# Fitting a nanobody to a mixed polar and hydrophobic surface

A site that mixes charged and oily groups poses a chemical problem: a binder must cover the nonpolar surface while replacing the hydrogen bonds that buried polar groups lose with water. The target here, a virulence factor domain-containing protein from Pseudomonadota, presents an acidic helix bearing Asp31, Asp38 and Glu39 beside strands bearing Leu7, Met15 and Trp56.

Target sequence: MARVQILRWQEIPSMVEARDDSDTKKIQLSDRFQALIDEAAMRRELAGTDAYLEEWNKSPAEEREGSAVDVVKEVAEQIEAQFVEIRDQALK

Starting nanobody: EVQLVESGGGLVQAGGSLRLSCAASGFTVSSYAMYWYRQAPGKQRVVVASIHPDGYPLYSNSVKGRFTISRDNAKNTVYLQMNSLKPEDTAVYYCARLDRGYWDYSFHWGQGTQVTVSS

Co-folded model of the target and the binder:
Amino acid sequence: MARVQILRWQEIPSMVEARDDSDTKKIQLSDRFQALIDEAAMRRELAGTDAYLEEWNKSPAEEREGSAVDVVKEVAEQIEAQFVEIRDQALK
Amino acid sequence: EVQLVESGGGLVQAGGSLRLSCAASGFTVSSYAMYWYRQAPGKQRVVVASIHPDGYPLYSNSVKGRFTISRDNAKNTVYLQMNSLKPEDTAVYYCARLDRGYWDYSFHWGQGTQVTVSS
Repeated sequence: MARVQILRWQEIPSMVEARDDSDTKKIQLSDRFQALIDEAAMRRELAGTDAYLEEWNKSPAEEREGSAVDVVKEVAEQIEAQFVEIRDQALK
Repeated sequence: EVQLVESGGGLVQAGGSLRLSCAASGFTVSSYAMYWYRQAPGKQRVVVASIHPDGYPLYSNSVKGRFTISRDNAKNTVYLQMNSLKPEDTAVYYCARLDRGYWDYSFHWGQGTQVTVSS
């Protein structure tokens, strides 16, 4: 079992962390997520330095079957596959 | 050592143009999201434009259509072309690199260059 959390800016994911009894593994999502965060921050008028930094948060932890290394990769791939949906929702 | 050095600021009349440069050392600019921020007197530092590793630019609404961010990878330099300048554009302009840590997002800032737009 691995415990999974997502570092986000508001609702937009940036990094996946998975932790099991032995390891913590992290995957930084592709730069298109950072570009999306920047675009959203500009549109939502949160682009000032303090306002931008205050919106980072971790998702609630979820349990998943598998090792930290396998789970972090699987979750990151799932999020990358959802990019268009995430972007469309974020820029609504 | 990571360094960002801005230049090209100055005094210009409203409607004029300036080109700012940000010479980077200690890292490759095309590998990072690079930013121009500005800080007007008594206000917080706010984003003006960003350019991403794939070359994709973003602009704040206040400068869209007037400012252009670009980079020269051979010179490891980021530019901000500022056209149709207004007195409201008067600020210190900073080049920045986003430092993406585990849970600690911060910026590496240059020292800034003053832009003053007279009416």

All structures and binding changes are computed by a model, with none measured in the laboratory. Each round modifies the baseline, the best design so far. Numbering runs sequentially along each chain, without an antibody scheme, and substitutions are always in the binder.

## CDR3 near the target's Lys26

Round 1 changes tyrosine 102 to proline in the binding loop CDR3, where the tyrosine rests against target Lys26. In the model, this probably makes no difference to binding. Proline keeps the contact, suggesting that it needs no aromatic ring, and the baseline stands.

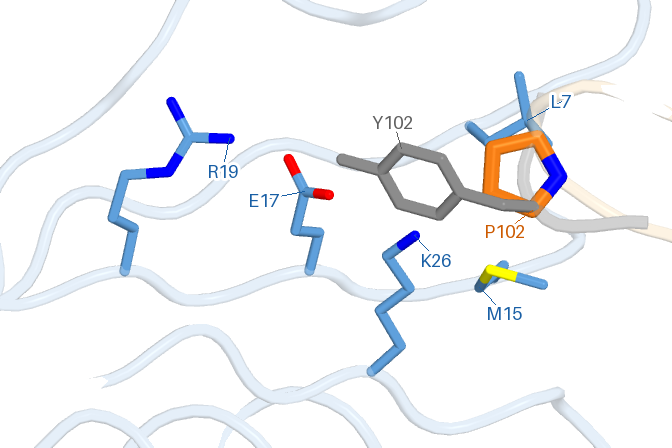
Tyrosine 102 (gray) to proline (orange), with target residues including Met15, Glu17 and Lys26 in blue. These views use one predicted model apiece and draw its polar contacts as dashes; the text follows the consensus of the predictions, so the two can differ.

Round 2 changes the same tyrosine 102 to arginine. With this substitution, the complex is predicted to stay about as stable as before. Arginine only grazes target Leu7 and Met15, so the lost Lys26 contact seems to matter little. Tyrosine stays.

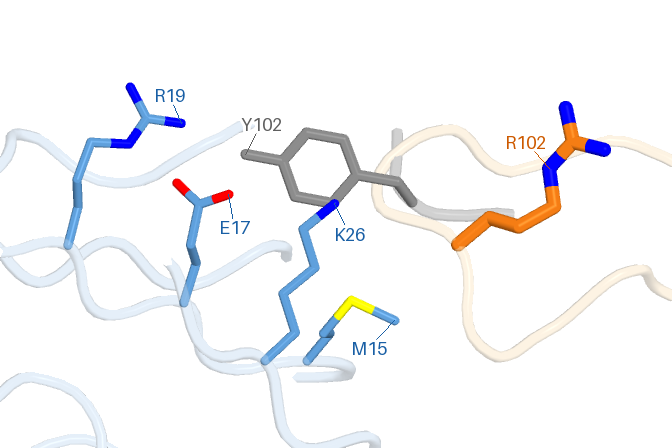
Tyrosine 102 to arginine, with target Met15, Glu17, Arg19 and Lys26.

## The acidic helix and its surroundings

Round 3 changes histidine 52 to tyrosine in CDR2. The histidine hydrogen-bonds to target Asp31 and Asp38 and lies against Gln34 and Ala35. For this substitution, the model expects binding to rise. Tyrosine keeps all but the Asp31 bond, and binder Tyr56 now meets target Ala35, although framework Val47 loses target Ala47. The larger ring may cover the helix better, and it enters the baseline.

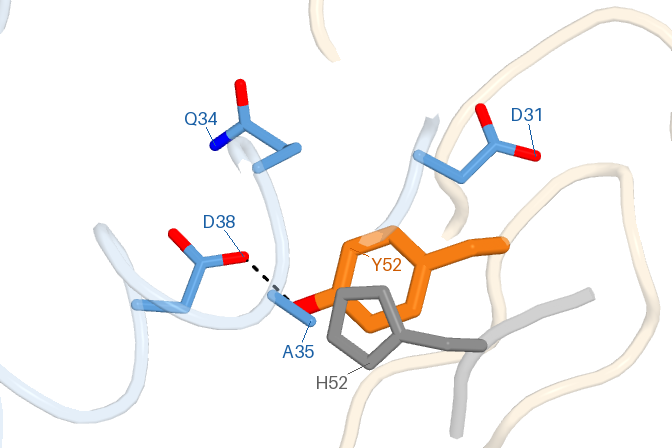
Histidine 52 to tyrosine, with target Asp31, Gln34, Ala35 and Asp38.

Round 4 combines tyrosine 52 to histidine, proline 53 to lysine and tyrosine 105 to phenylalanine. Pro53 touches target Asp31, while Tyr105 in CDR3 contacts target Leu7 and Trp56 and hydrogen-bonds to Ser14. As modelled, the set probably impairs binding, and it is dropped. The Ser14 bond and binder Tyr56's contact disappear, though undoing round 3 could alone explain the decline.

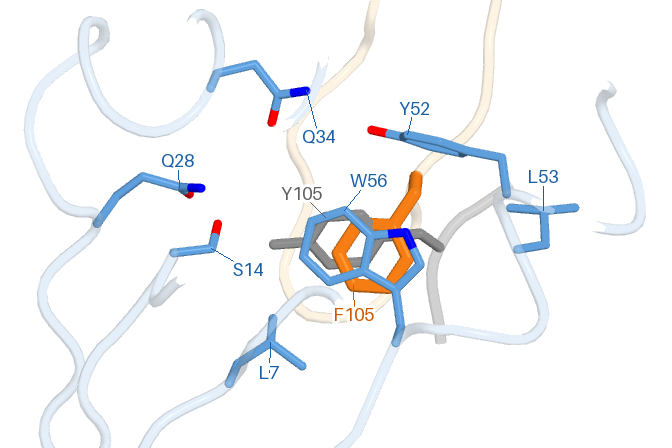
Tyrosine 105 to phenylalanine, with target Leu7, Ser14 and Trp56.

Round 5 changes tyrosine 52 to serine, replacing the ring that meets target Gln34, Ala35 and Asp38. Owing to this substitution, the predicted complex weakens greatly. Serine makes no lasting contact, presumably because its hydroxyl cannot reach Asp38. Tyrosine stays.

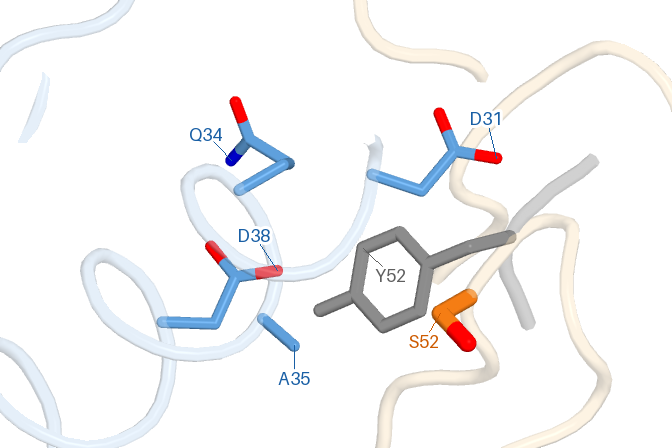
Tyrosine 52 to serine, with target Asp31, Gln34, Ala35 and Asp38.

Round 6 combines tyrosine 35 to asparagine, leucine 98 to arginine and arginine 100 to leucine. Tyr35 in CDR1 hydrogen-bonds to target Asp38; in CDR3, Leu98 touches target Gln34 and Arg100 touches target Gln28. For this set, the model expects binding to fall steeply. It cannot place the binder reliably, so contacts offer no explanation, and the baseline stands.

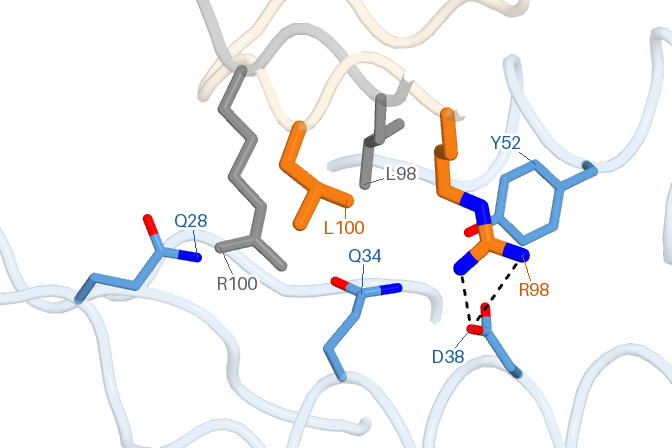
Arginine 100 to leucine and leucine 98 to arginine, with target Gln28, Gln34 and Asp38.

Round 7 joins tyrosine 35 to asparagine with aspartate 54 to isoleucine and phenylalanine 107 to glutamate. Asp54 in CDR2 brushes target Asp31, and Phe107 in CDR3 leans on the target's Tyr52. The prediction is that these probably impair binding severely, and none is kept. No dependable arrangement emerges. Asparagine 35, shared with round 6, is a suspect but is not tested alone.

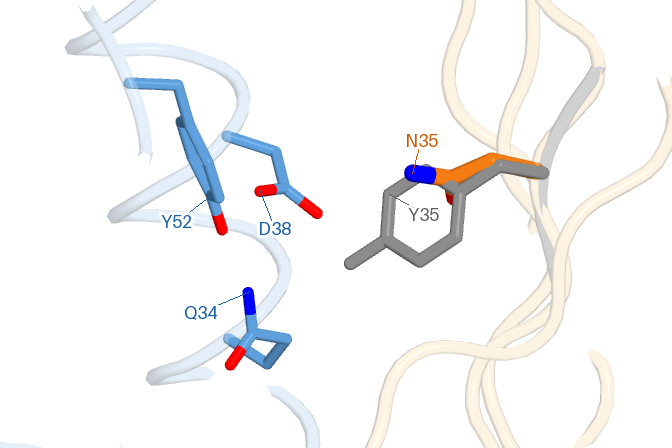
Tyrosine 35 to asparagine, overlaid on the baseline pose, with target Gln34, Asp38 and Tyr52.

## CDR3 around the target's Leu7 and Trp56

Round 8 changes tyrosine 105 to valine, replacing a side chain that contacts target Leu7 and Trp56 and bonds to Ser14. Owing to this substitution, the modelled complex strengthens greatly. Valine keeps the nonpolar contacts, while binder Arg100 takes over the Ser14 bond and reaches target Trp56. A compact hydrophobic group may let the loop settle closer. Valine joins the baseline.

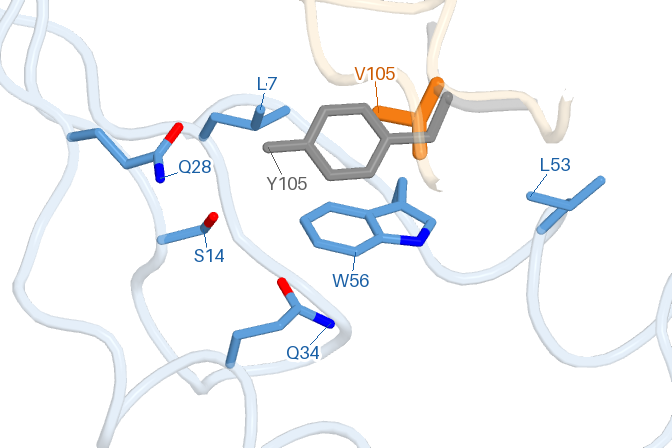
Tyrosine 105 to valine, with target Leu7, Ser14 and Trp56.

Round 9 combines tyrosine 52 to histidine at the helix, glycine 101 to lysine at a position without steady contacts, and valine 105 to tyrosine beside target Leu7 and Trp56. For these, the model expects binding to fall sharply. Lysine finds no partner, and binder Arg100 loses target Trp56. Reversing two favorable substitutions is the likely cause, and the baseline stands.

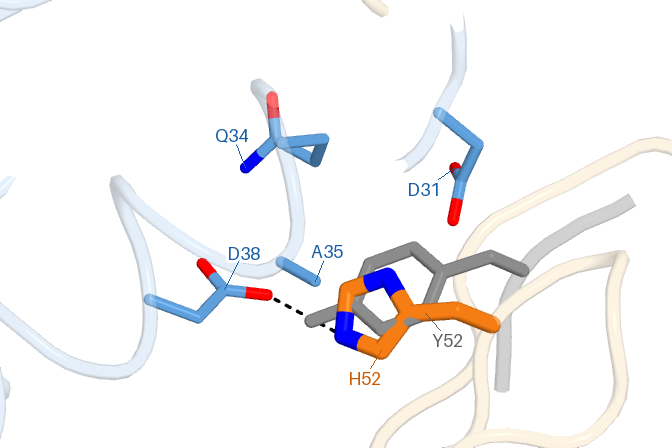
Tyrosine 52 to histidine, with target Asp31, Gln34, Ala35 and Asp38.

Round 10 changes phenylalanine 107 to tyrosine, where the ring lies against target Tyr52 and Leu53. By the model's estimate, this probably impairs binding. Tyrosine adds target Thr49, but binder Arg100 loses target Trp56 and binder Val105 loses target Leu7. The hydroxyl may nudge the loop out of place, and phenylalanine stays.

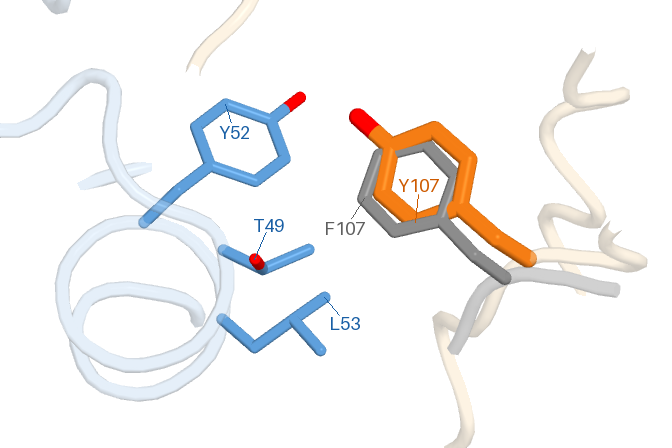
Phenylalanine 107 to tyrosine, with target Thr49, Tyr52 and Leu53.

Round 11 changes arginine 100 to serine. The arginine hydrogen-bonds to target Ser14, Gln28 and Gln34 and rests against Trp56. After this substitution, the predicted complex stays about as strong, and the baseline stands. Serine merely skims the target, so perhaps arginine's bonds only repay the cost of taking its charge out of water.

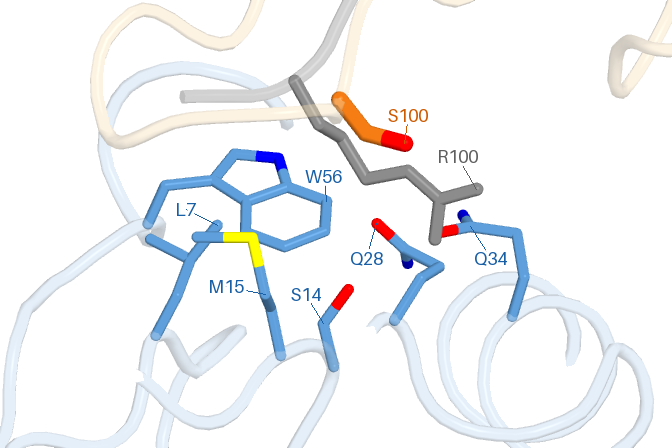
Arginine 100 to serine, with target Ser14, Gln28, Gln34 and Trp56.

Round 12 changes valine 105 to serine at the contact with target Leu7 and Trp56. For this substitution, the model expects binding to fall far. Serine keeps Trp56 but loses Leu7, and binder Arg100 parts from target Trp56. Smallness apparently is not enough without nonpolar surface, so valine stays.

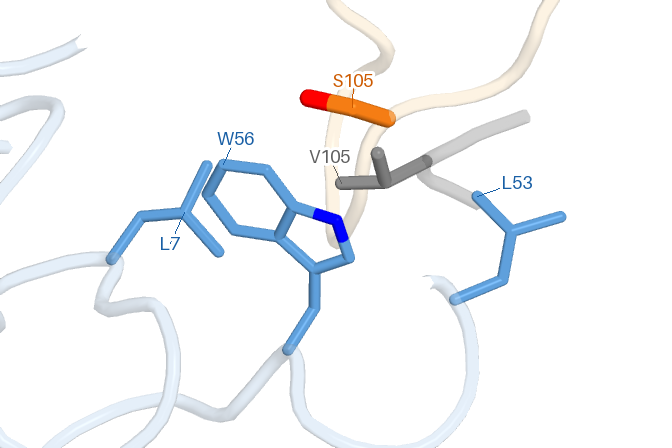
Valine 105 to serine, with target Leu7, Leu53 and Trp56.

## CDR2 and CDR3 across the site

Round 13 combines tyrosine 52 to arginine, leucine 98 to tryptophan and phenylalanine 107 to isoleucine. The first two residues share target Gln34, and the third meets target Tyr52 and Leu53. As computed, the set probably impairs binding severely and is dropped. The binder's placement becomes uncertain, leaving the cause unresolved.

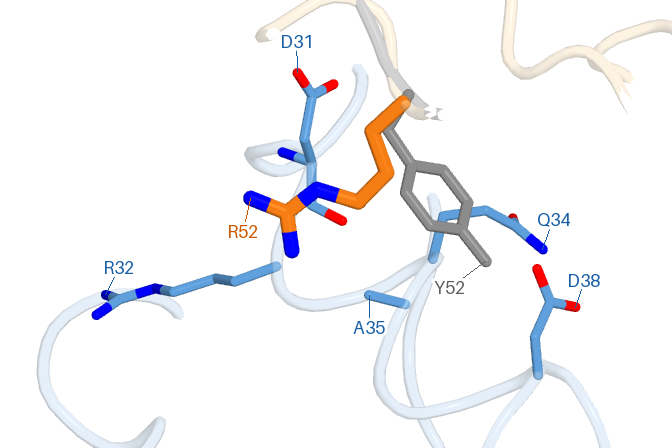
Tyrosine 52 to arginine, overlaid on the baseline pose, with target Asp31, Gln34 and Asp38.

Round 14 combines proline 53 to asparagine, arginine 100 to tyrosine and phenylalanine 107 to tyrosine, at positions whose target partners include Asp31, Gln28 and Leu53, respectively. Owing to these, the predicted complex weakens greatly, and the baseline stands. All three still touch the target, so contacts explain little, although round 10 suggests that Tyr107 contributes.

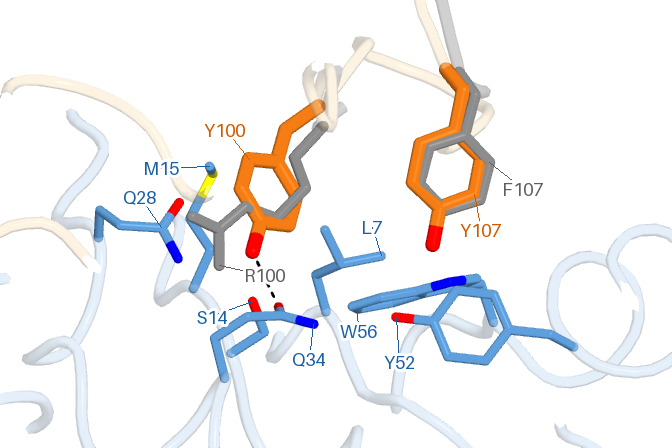
Arginine 100 to tyrosine and phenylalanine 107 to tyrosine, with target Met15, Gln28, Tyr52 and Trp56.

Round 15 combines tyrosine 56 to glycine, arginine 100 to isoleucine and tryptophan 103 to glycine. Alongside Arg100's polar network, Tyr56 touches target Ala35 and Trp103 touches target Lys58. For this set, the model expects binding to hold, and the baseline stands. The glycines make little or no contact, while isoleucine meets target Met15 and Trp56. Either the rings are dispensable or isoleucine offsets their loss.

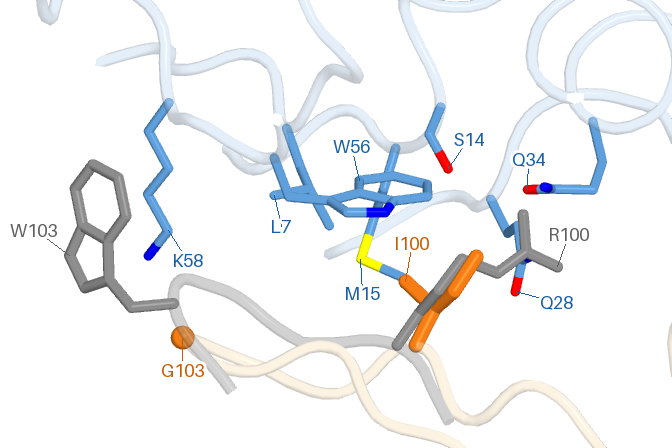
Arginine 100 to isoleucine and tryptophan 103 to glycine, with target Met15, Trp56 and Lys58.

Round 16 changes proline 53 to tyrosine beside target Asp31. In the model, this probably impairs binding. Tyrosine keeps the contact and adds a backbone hydrogen bond, so contacts do not explain the loss. Proline, which may brace CDR2, stays.

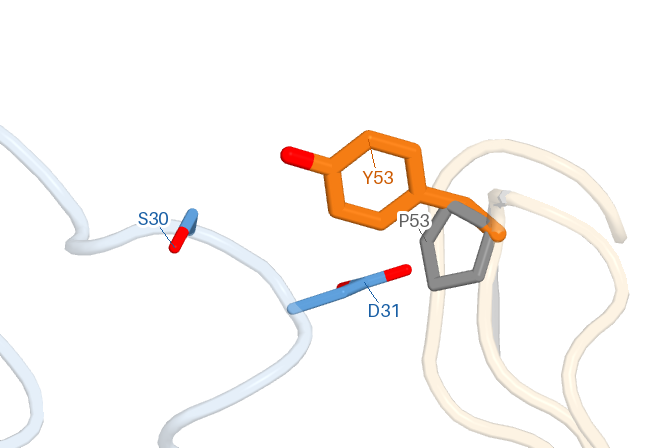
Proline 53 to tyrosine, with target Ser30 and Asp31.

Round 17 combines tyrosine 52 to isoleucine, tyrosine 102 to histidine and phenylalanine 107 to arginine. The old residues respectively bond to target Asp38, graze target Lys26, and cover target Tyr52 and Leu53. Owing to these substitutions, the modelled complex weakens greatly, and none is kept. Ile52 loses the Asp38 bond, which binder Ser50 picks up, and Arg107 loses target Leu53. Either lost ring could be responsible.

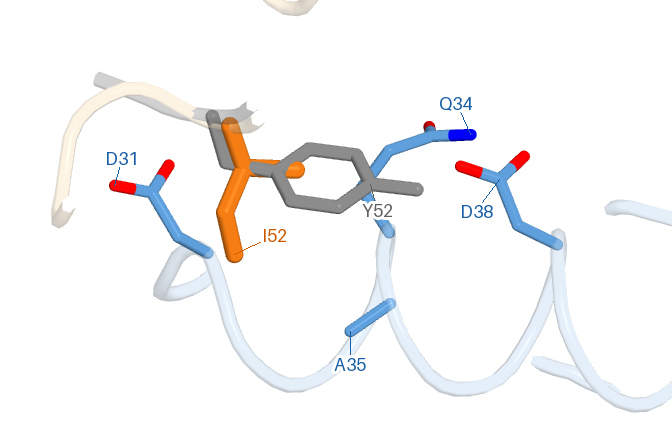
Tyrosine 52 to isoleucine, with target Asp31, Gln34, Ala35 and Asp38.

Round 18 combines arginine 100 to leucine, tyrosine 102 to glycine and tryptophan 103 to aspartate. Arg100 bonds to target Ser14, Gln28 and Gln34, while the two rings lie by target Lys26 and Lys58. For this set, the model expects binding to rise, and all three are kept. Leucine nestles against target Leu7, Met15, Gln28 and Trp56, whereas Gly102 and Asp103 have no steady partners. Nonpolar burial is a plausible reason, but no substitution is isolated.

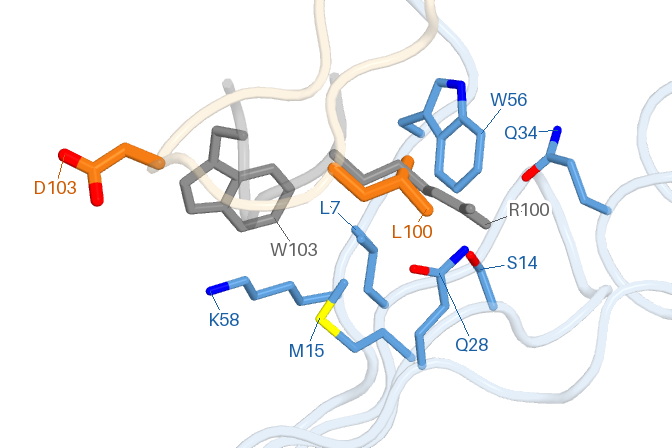
Arginine 100 to leucine and tryptophan 103 to aspartate, with target Leu7, Met15, Trp56 and Lys58.

## The whole interface

The best design comes from round 18 and is predicted to bind far better than the start. It carries Tyr52, Leu100, Gly102, Asp103 and Val105, and its interface is modelled with confidence.

Final nanobody: EVQLVESGGGLVQAGGSLRLSCAASGFTVSSYAMYWYRQAPGKQRVVVASIYPDGYPLYSNSVKGRFTISRDNAKNTVYLQMNSLKPEDTAVYYCARLDLGGDDVSFHWGQGTQVTVSS

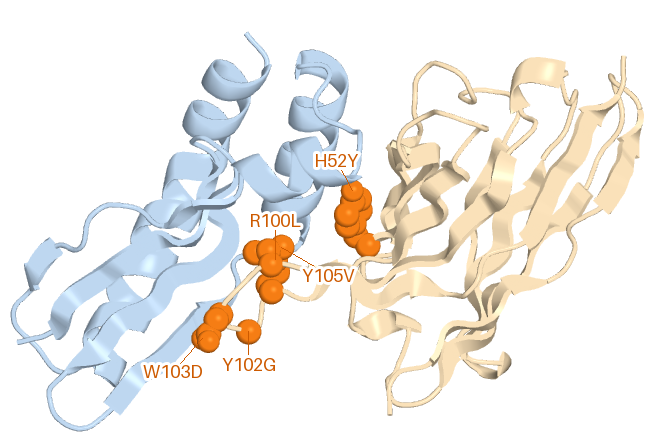
The final complex, with the target pale blue, the binder pale orange and side chains that differ from the start as orange spheres.

At the acidic helix, the predictions favor binder tyrosine 52, which covers target Gln34 and Ala35 and bonds to Asp38, with proline beside it at 53. Binder Tyr35 and Leu98 also meet this helix and seem worth keeping, though they are changed only in combinations. Binder Arg45, Val47 and Leu58 add contacts that are never varied.

Over target Leu7, Met15 and Trp56, the predictions favor aliphatic side chains: valine at binder position 105 and, less certainly, leucine at 100. Phenylalanine at 107 suits target Tyr52 and Leu53, while binder positions 102 and 103 appear tolerant. The predictions argue against serine at 52 or 105 and tyrosine at 53, 105 or 107. On this surface, close fit appears to count for more than additional hydrogen bonds.